# Shaping a minibinder against a DUF3168 domain-containing protein

A lone leucine stands out among the mostly polar and charged side chains at this site on the target, a DUF3168 domain-containing protein. Around it, strands present threonines, glutamates and arginines, and a loop adds more arginines. The binder is a helical protein of 74 residues. All structures and binding effects described here are computed, not measured.

Target sequence: MAETIRQKILQRVAQDLLALNSIKSAEVERLSPLDLDTLPLPSVFVYPGREVRETETMGHETWRLEVQVEAWAKEEQLEGLLGEIHQALYQDRRLGGLALSLVRAGSDMYVVDPSRALGGMLITFEVLYRHAVGDPYNV

Starting binder sequence: SRMSERPIEEVAELLADAVEAGDLDAARELIRIYARKNGLSEREIAELAEEYVEENGEDERELIEFLREVMRSS

Modelled complex:
């Protein structure tokens, strides 16, 4: 089954994050209801956010995709995890050539369940990528 | 430079990576995008990127050649 360049980007981000020793699970999009009793910690989920067309030249469309990295962890681990995620994705900001650039655009941390000392954070990255005009599967 | 150092440092590093990978089309697209965002010409972005690379002491021969080609074609 063919995958779009956009889907490959989301998968590559999840793969890069799963490679971190401190992350137990990294997936593109959570398709099942969250179950805090069984969720491995830390867990990461990668979502597409807003996407806007940056430009179109003869032959290519360039898009700006917000990639949302949602992380679930013990509250005390969140600051360290933020640094690891940021550093890991900056090791190859071209995502193996799938993207033109990747930039961290924001982060938010929050308490999810104080009785479990469970926190969460949302880290957003702006990813520029391109594909052939009208063909989201090929550059 | 008239551009803040974070944007030019960022684009220069991305350009270096794209050129090293041999993806000159991606490098040219990056220049186009940054030029539009900053109200500058492609020539001006290439000049700023070359200046950044020379000031920071990195020997990026391939990037400098690419940037000079952009300036010649702009």
């Amino acid at each position: 089954m063919a995958e779009t360049i956009r889907q490959k980007i989301l998968q590559r981000v999840a793969q890069d994050l799963l490679a971190l020793n401190s992350i137990k699970s990294a997936e593109v999009e959570r398709l099942s209801p969250l179950d805090l009793d069984t969720l491995p910690l830390p867990s990461v989920f990668v979502y597409p956010g807003r996407e806007v067309r940056e430009t179109e030249t003869m032959g290519h469309e360039t898009w700006r995709l917000e990639v949302q990295v949602e992380a679930w962890a013990k509250e005390e681990q969140l600051e360290g995890l933020l640094g690891e995620i940021h550093q890991a994705l900056y090791q190859d900001r071209r995502l193996g050539g799938l993207a033109l650039s990747l930039v961290r655009a924001g982060s938010d941390m929050y308490v999810v369940d104080p009785s479990r000392a469970l926190g969460g954070m949302l880290i957003t990255f702006e990813v520029l990528y391109r594909h052939a005009v009208g063909d989201p599967y090929n550059v | 430079s008239r551009m803040s150092e974070r944007p030019i440092e960022e684009v220069a590093e991305l350009l270096a990576d794209a050129v090293e990978a041999g993806d000159l089309d991606a490098a040219r697209e990056l220049i186009r995008i940054y030029a539009r965002k900053n109200g500058l010409s492609e020539r001006e972005i290439a000049e700023l990127a070359e200046e950044y690379v020379e000031e920071n002491g990195e020997d990026e021969r391939e990037l400098i050649e690419f940037l000079r080609e952009v300036m010649r074609s702009s």

In the starting model, the binder's helix 1 meets the target's Arg93, Arg94 and Ser101, and the binder's loop residue Asp23 forms salt bridges with target Arg94 and Arg130. Helix 2 lies across the strands, covering that leucine, Leu100, and reaching Glu54. Each variant makes one replacement in the running best and is compared with it.

## Helix 2 and the target's strands

Ile31Val makes no difference to how well the binder is predicted to bind. Neither isoleucine nor the slightly smaller valine keeps a steady contact with the target from this helix 2 position, so the lost methyl group probably matters little. Ile31 stays.

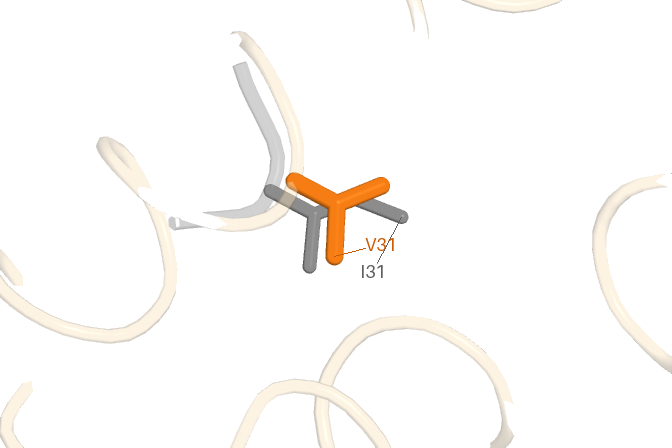
Ile31Val, with the old side chain in gray and the new one in orange; target residues, blue in these close-ups, are too distant to appear here. Each close-up shows one of several predicted models, with close polar atoms joined by dashes; a bond that most other predictions lack is treated as absent in the text.

With Asp25Glu in place, predicted binding stays about level. The binder's Asp25, on helix 2, only grazes target Arg130, whereas the longer glutamate forms a salt bridge with it. An exposed ion pair may gain little over contact with water, and this one does not earn a place in the running best.

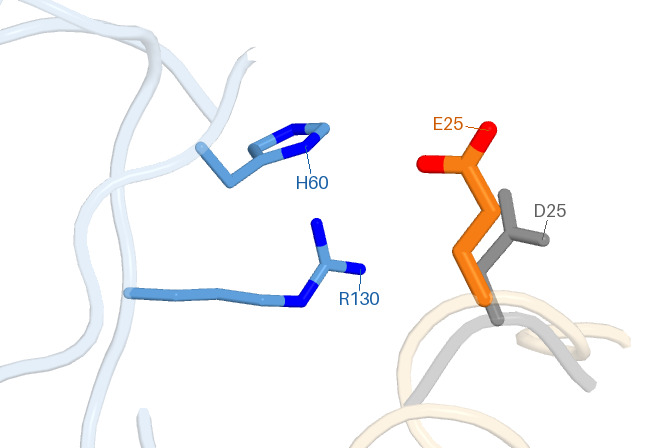
Asp25Glu beside target His60 and Arg130.

The Glu29Gln variant comes back with lower predicted affinity. The binder's Glu29, on helix 2, hydrogen-bonds to target Thr62 and rests against Leu100, but with glutamine the complex cannot be modelled reliably. Since the side chains are nearly the same shape, the charged carboxylate, a strong acceptor for a threonine hydroxyl, is probably what counts. Glu29 stays.

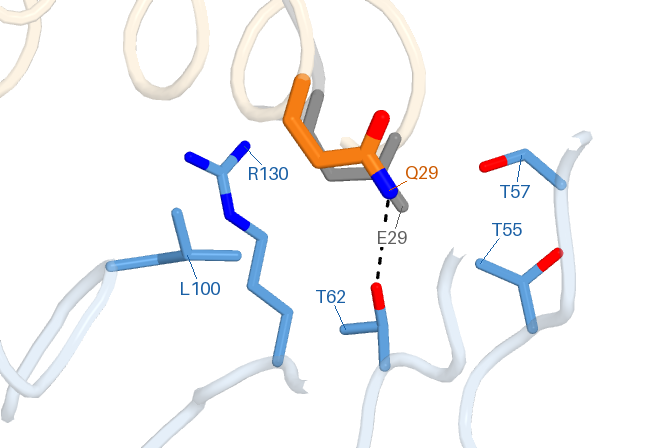
Glu29Gln among target Thr55, Thr57, Thr62, Leu100 and Arg130.

## The patch around target Leu100 and Ser101

Following Leu14Arg, the binder is expected to hold the target less tightly. Its Leu14, on helix 1, sits against target Ser101, while the arginine variant has no dependable placement. A long, positive side chain plausibly fits poorly here, close to the target's own Arg93. Leucine is kept.

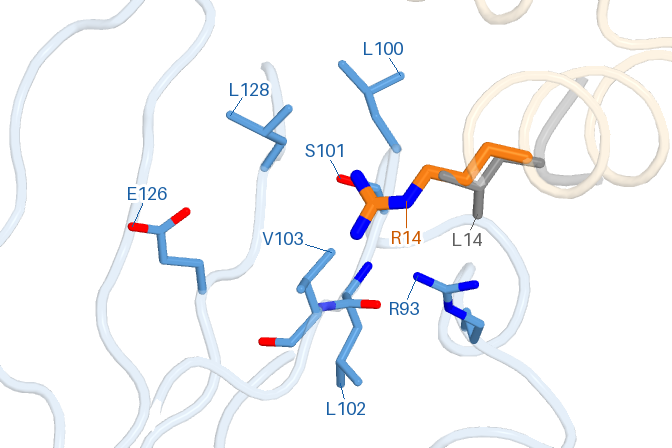
Leu14Arg, laid onto the earlier design's pose, near target Arg93, Leu100, Ser101 and Val103.

Next is Leu30Ala, and computed affinity worsens. The binder's Leu30, on helix 2, lies against target Leu100, and with alanine the binding arrangement becomes uncertain. A methyl group probably cannot cover the target's leucine as another leucine does. Leu30 stays.

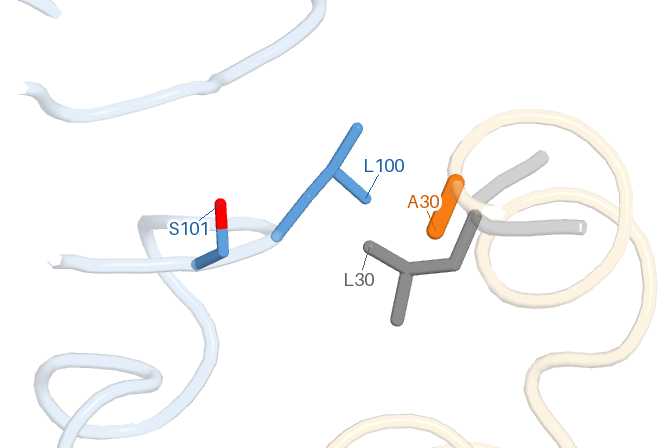
Leu30Ala opposite target Leu100 and Ser101.

## The far end of helix 2, and helix 3

Lys37Arg makes the binder a better predicted partner for the target. Its Lys37, on helix 2, forms a salt bridge with target Glu54 while lying near the like-charged Arg64. Arginine keeps both relationships and also pairs with target Glu126, and elsewhere the binder's Arg32 gains a hydrogen bond to target Thr55. The broad guanidinium group seems well suited to spanning the glutamates. This variant becomes the running best.

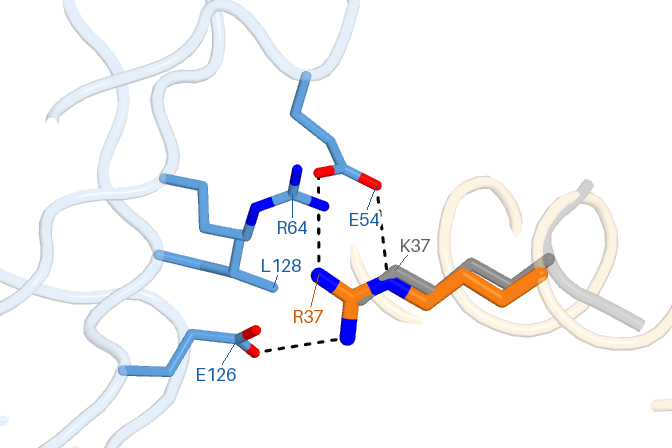
Lys37Arg among target Glu54, Arg64, Glu126 and Leu128.

With Glu50Lys in place, predicted binding rises. Position 50, on the binder's helix 3, has no lasting target contact with either side chain. Elsewhere, the binder's Ala18 loses touch with target Arg94, and its Arg32 gives up the hydrogen bond to Thr55. The contacts do not explain the gain, but Lys50 is carried forward.

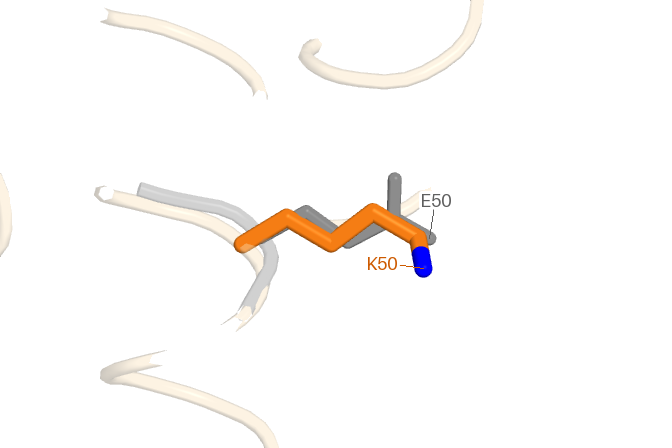
Glu50Lys, with no target residue close enough to draw.

## Along helices 1 and 2

The Leu14Tyr variant shows a large drop in predicted affinity. In the running best, the binder's Leu14 nestles against target Arg93 as well as Ser101, whereas tyrosine yields no trustworthy complex. Its rigid ring may be too bulky for the space between helix 1 and the target. Leucine remains.

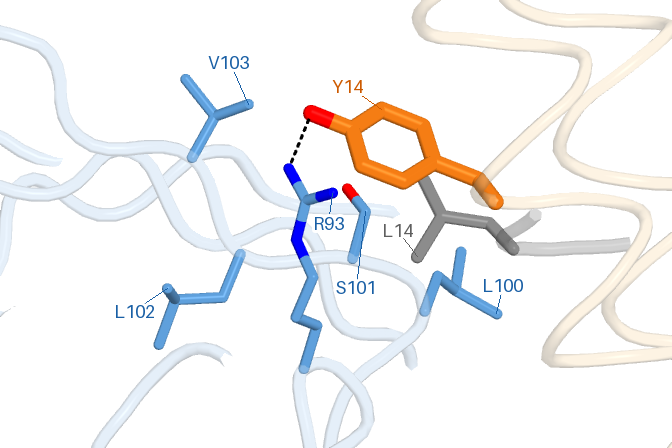
Leu14Tyr near target Arg93, Leu100, Ser101 and Val103.

Following Arg37Lys, the binder is expected to bind far less tightly. Arginine pairs with target Glu54 and Glu126, but the restored lysine merely brushes Glu54. The binder's Ala18 regains target Arg94, while its Leu14 loses Arg93, its Glu29 loses Leu100 and its Ile33 loses Glu54. These scattered losses suggest that arginine helps seat the whole interface in this design, and Arg37 stays.

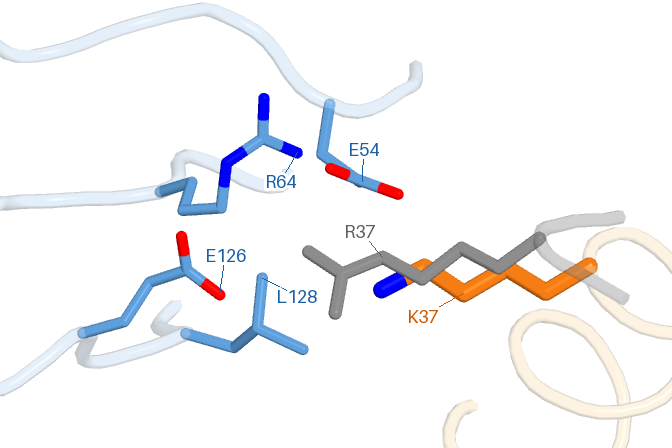
Arg37Lys among target Glu54, Arg64, Glu126 and Leu128.

For Ala26Gly, computed affinity improves. The binder's Ala26, early in helix 2, lightly touches target Arg94, Leu100 and Arg130, and glycine keeps only the faint contacts with Leu100 and Arg130. Meanwhile, the binder's Asp23 comes to rest against Arg94. Glycine usually costs helix stability, but removing the methyl group may let the neighbouring loop settle closer to the target. Gly26 joins the running best.

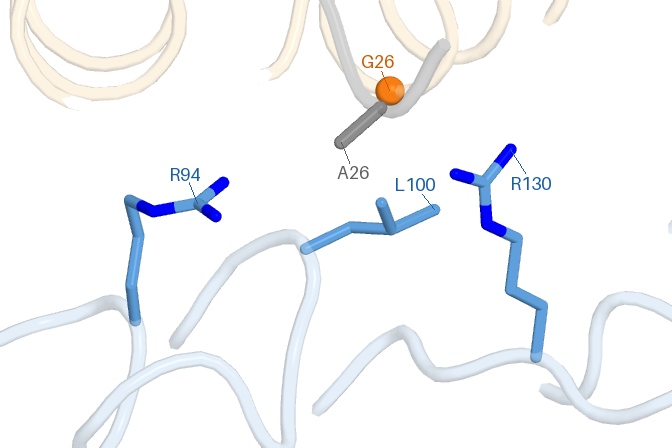
Ala26Gly near target Arg94, Leu100 and Arg130.

Leu14Val leaves the binder's predicted grip about the same. Valine keeps leucine's contact with target Ser101 but not the one with Arg93. The binder's Glu10 trades its contact with target Val103 for a salt bridge to Arg93, and its Glu29 slips off Leu100. The gain may offset the losses, and with no net advantage Leu14 stays.

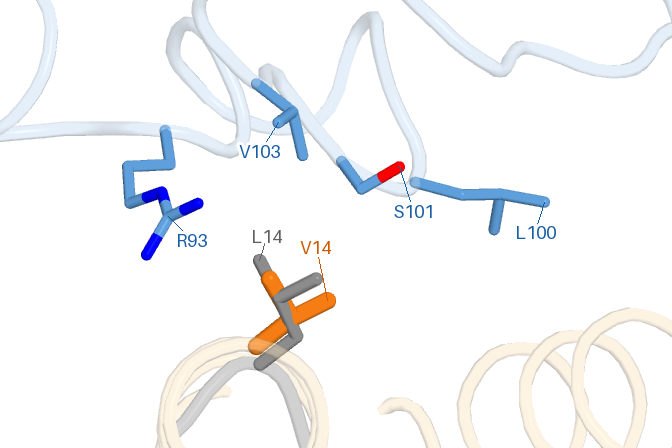
Leu14Val near target Arg93, Leu100, Ser101 and Val103.

## The binder's periphery and central contacts

With Arg6Asp in place, predicted binding rises. Position 6 lies in the loop before the binder's helix 1, and neither side chain contacts the target steadily, so the interface offers no explanation. Simply adding negative charge is not a sufficient rule either, since Glu50Lys moves the charge the opposite way and is also favored. Asp6 is carried forward.

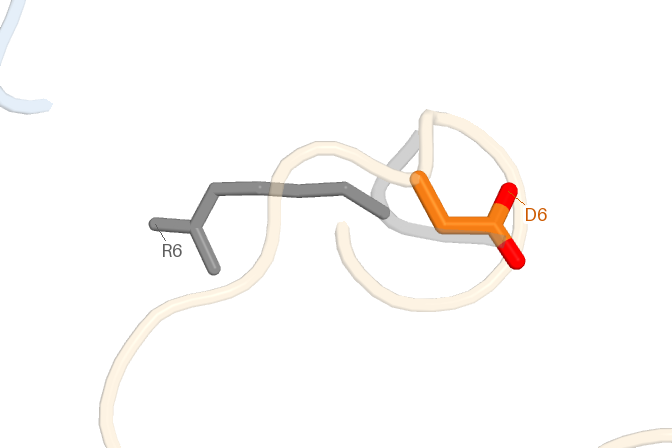
Arg6Asp, with no target residue close enough to draw.

The Glu29His variant comes back with much lower predicted affinity. The binder's Glu29 now hydrogen-bonds to target Thr55 as well as Thr62 and lies against Leu100, while histidine leaves the binder without a reliable placement. Like glutamine, histidine can form hydrogen bonds but has no negative charge, which again points to the carboxylate. Glu29 stays.

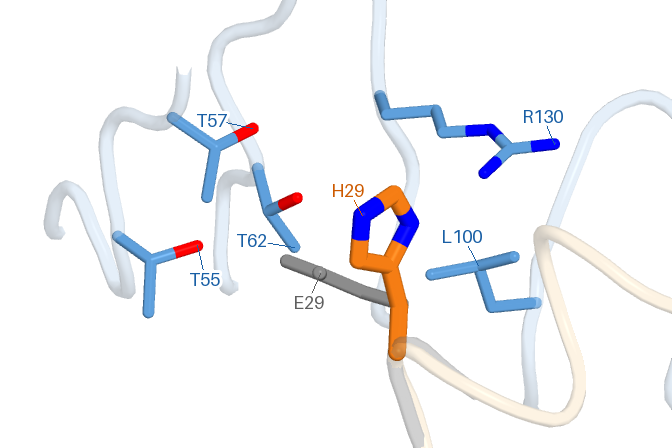
Glu29His, laid onto the earlier design's pose, among target Thr55, Thr57, Thr62, Leu100 and Arg130.

Following Leu14Val, this time in the design carrying Asp6, the binder is expected to bind less tightly. As before, valine keeps target Ser101 and loses Arg93, while the binder's Glu10 gains a salt bridge to Arg93 and its Glu29 leaves Leu100. The contacts do not show why the outcome differs from the earlier one, so valine is best read as a borderline substitute. Leucine is kept.

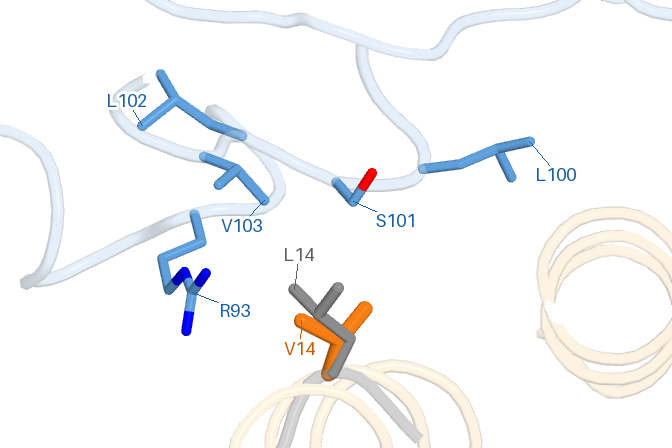
Leu14Val near target Arg93, Leu100, Ser101, Leu102 and Val103.

Next is Leu14Ala, and computed affinity worsens. Where leucine meets target Arg93 and Ser101, alanine hardly reaches Ser101. The binder's Glu10 again swaps target Val103 for a salt bridge to Arg93, and its Glu29 loses Leu100. Together with arginine, tyrosine and valine, this suggests a space that suits a medium-sized aliphatic side chain. Leu14 stays.

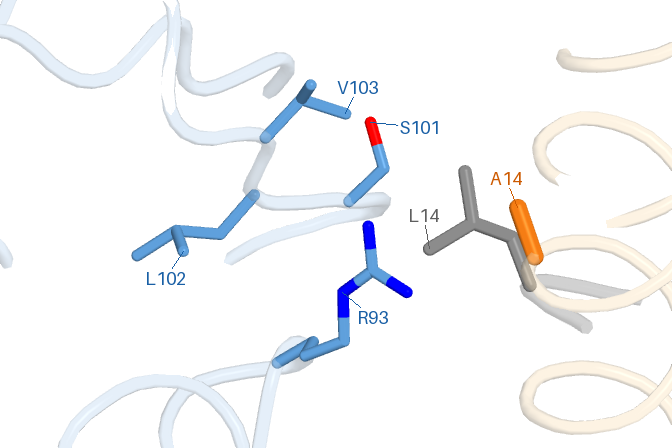
Leu14Ala near target Arg93, Ser101, Leu102 and Val103.

Met71Ile makes no appreciable difference to predicted binding. This position, on the binder's helix 4, has no persistent target contact with either residue, and one hydrophobic side chain presumably stands in for the other. Met71 is retained.

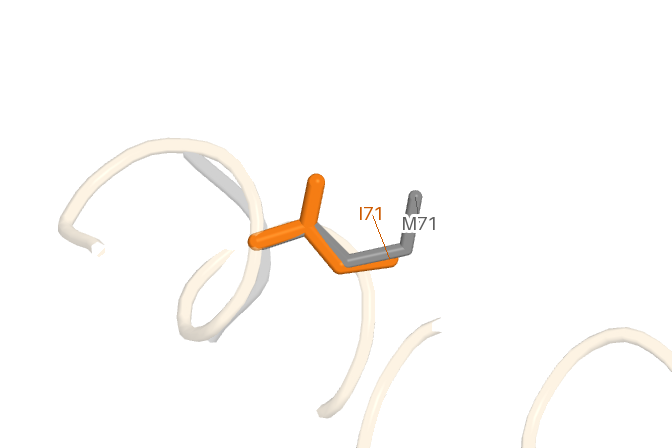
Met71Ile, with no target residue close enough to draw.

With Leu30Asp in place, predicted binding falls sharply. The binder's Leu30 covers target Leu100, and the aspartate variant gives no credible arrangement of the complex. Alanine only takes away nonpolar surface, whereas aspartate also sets a charge against the target's leucine, which could explain the larger loss. Leu30 stays.

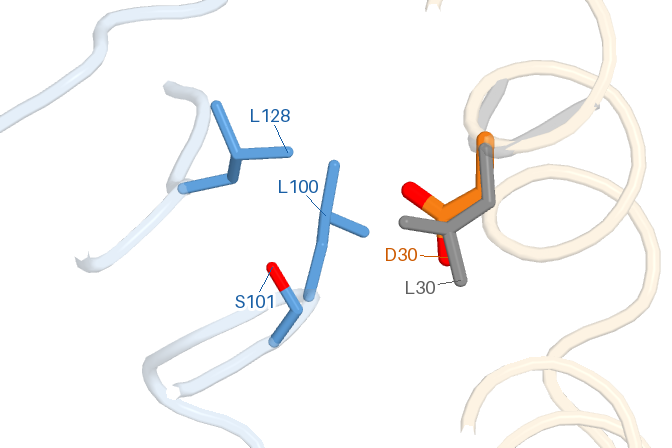
Leu30Asp, laid onto the earlier design's pose, opposite target Leu100, Ser101 and Leu128.

## The whole interface

The best design overall carries Arg6Asp, Ala26Gly, Lys37Arg and Glu50Lys. It is predicted to bind far better than the starting binder, and its interface is modelled with confidence.

Final binder sequence: SRMSEDPIEEVAELLADAVEAGDLDGARELIRIYARRNGLSEREIAELAKEYVEENGEDERELIEFLREVMRSS

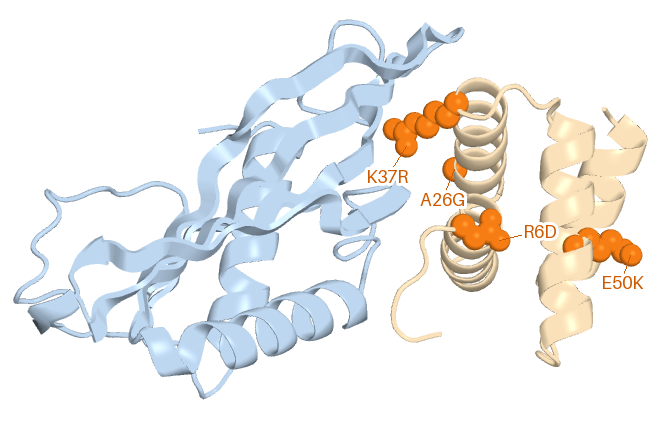
The final complex, with the target in pale blue, the binder in pale orange and the side chains that differ from the start as orange spheres.

The predictions favor a nonpolar center with well-placed charges around it. At that center, the binder wants leucine at position 30 against target Leu100, and leucine at position 14 against target Arg93 and Ser101. They also favor glutamate at binder position 29 for target Thr55 and Thr62, arginine at 37 for target Glu54 and Glu126, and glycine over alanine at 26.

Other modelled contacts complete the interface, although no replacement tests them. The binder's Asp23 pairs with target Arg94 and Arg130, and its Glu13 with Arg93. Its Glu10 rests against target Val103, its Asp17 against Arg94, and its Ile33 against Glu54 and Leu128. Away from the interface, Asp6 and Lys50 are favored for reasons the contacts do not reveal.

The predictions argue against a small or charged side chain at binder position 30, glutamine or histidine at 29, and lysine at 37. At position 14, they disfavor arginine, tyrosine and alanine, and valine at best matches leucine.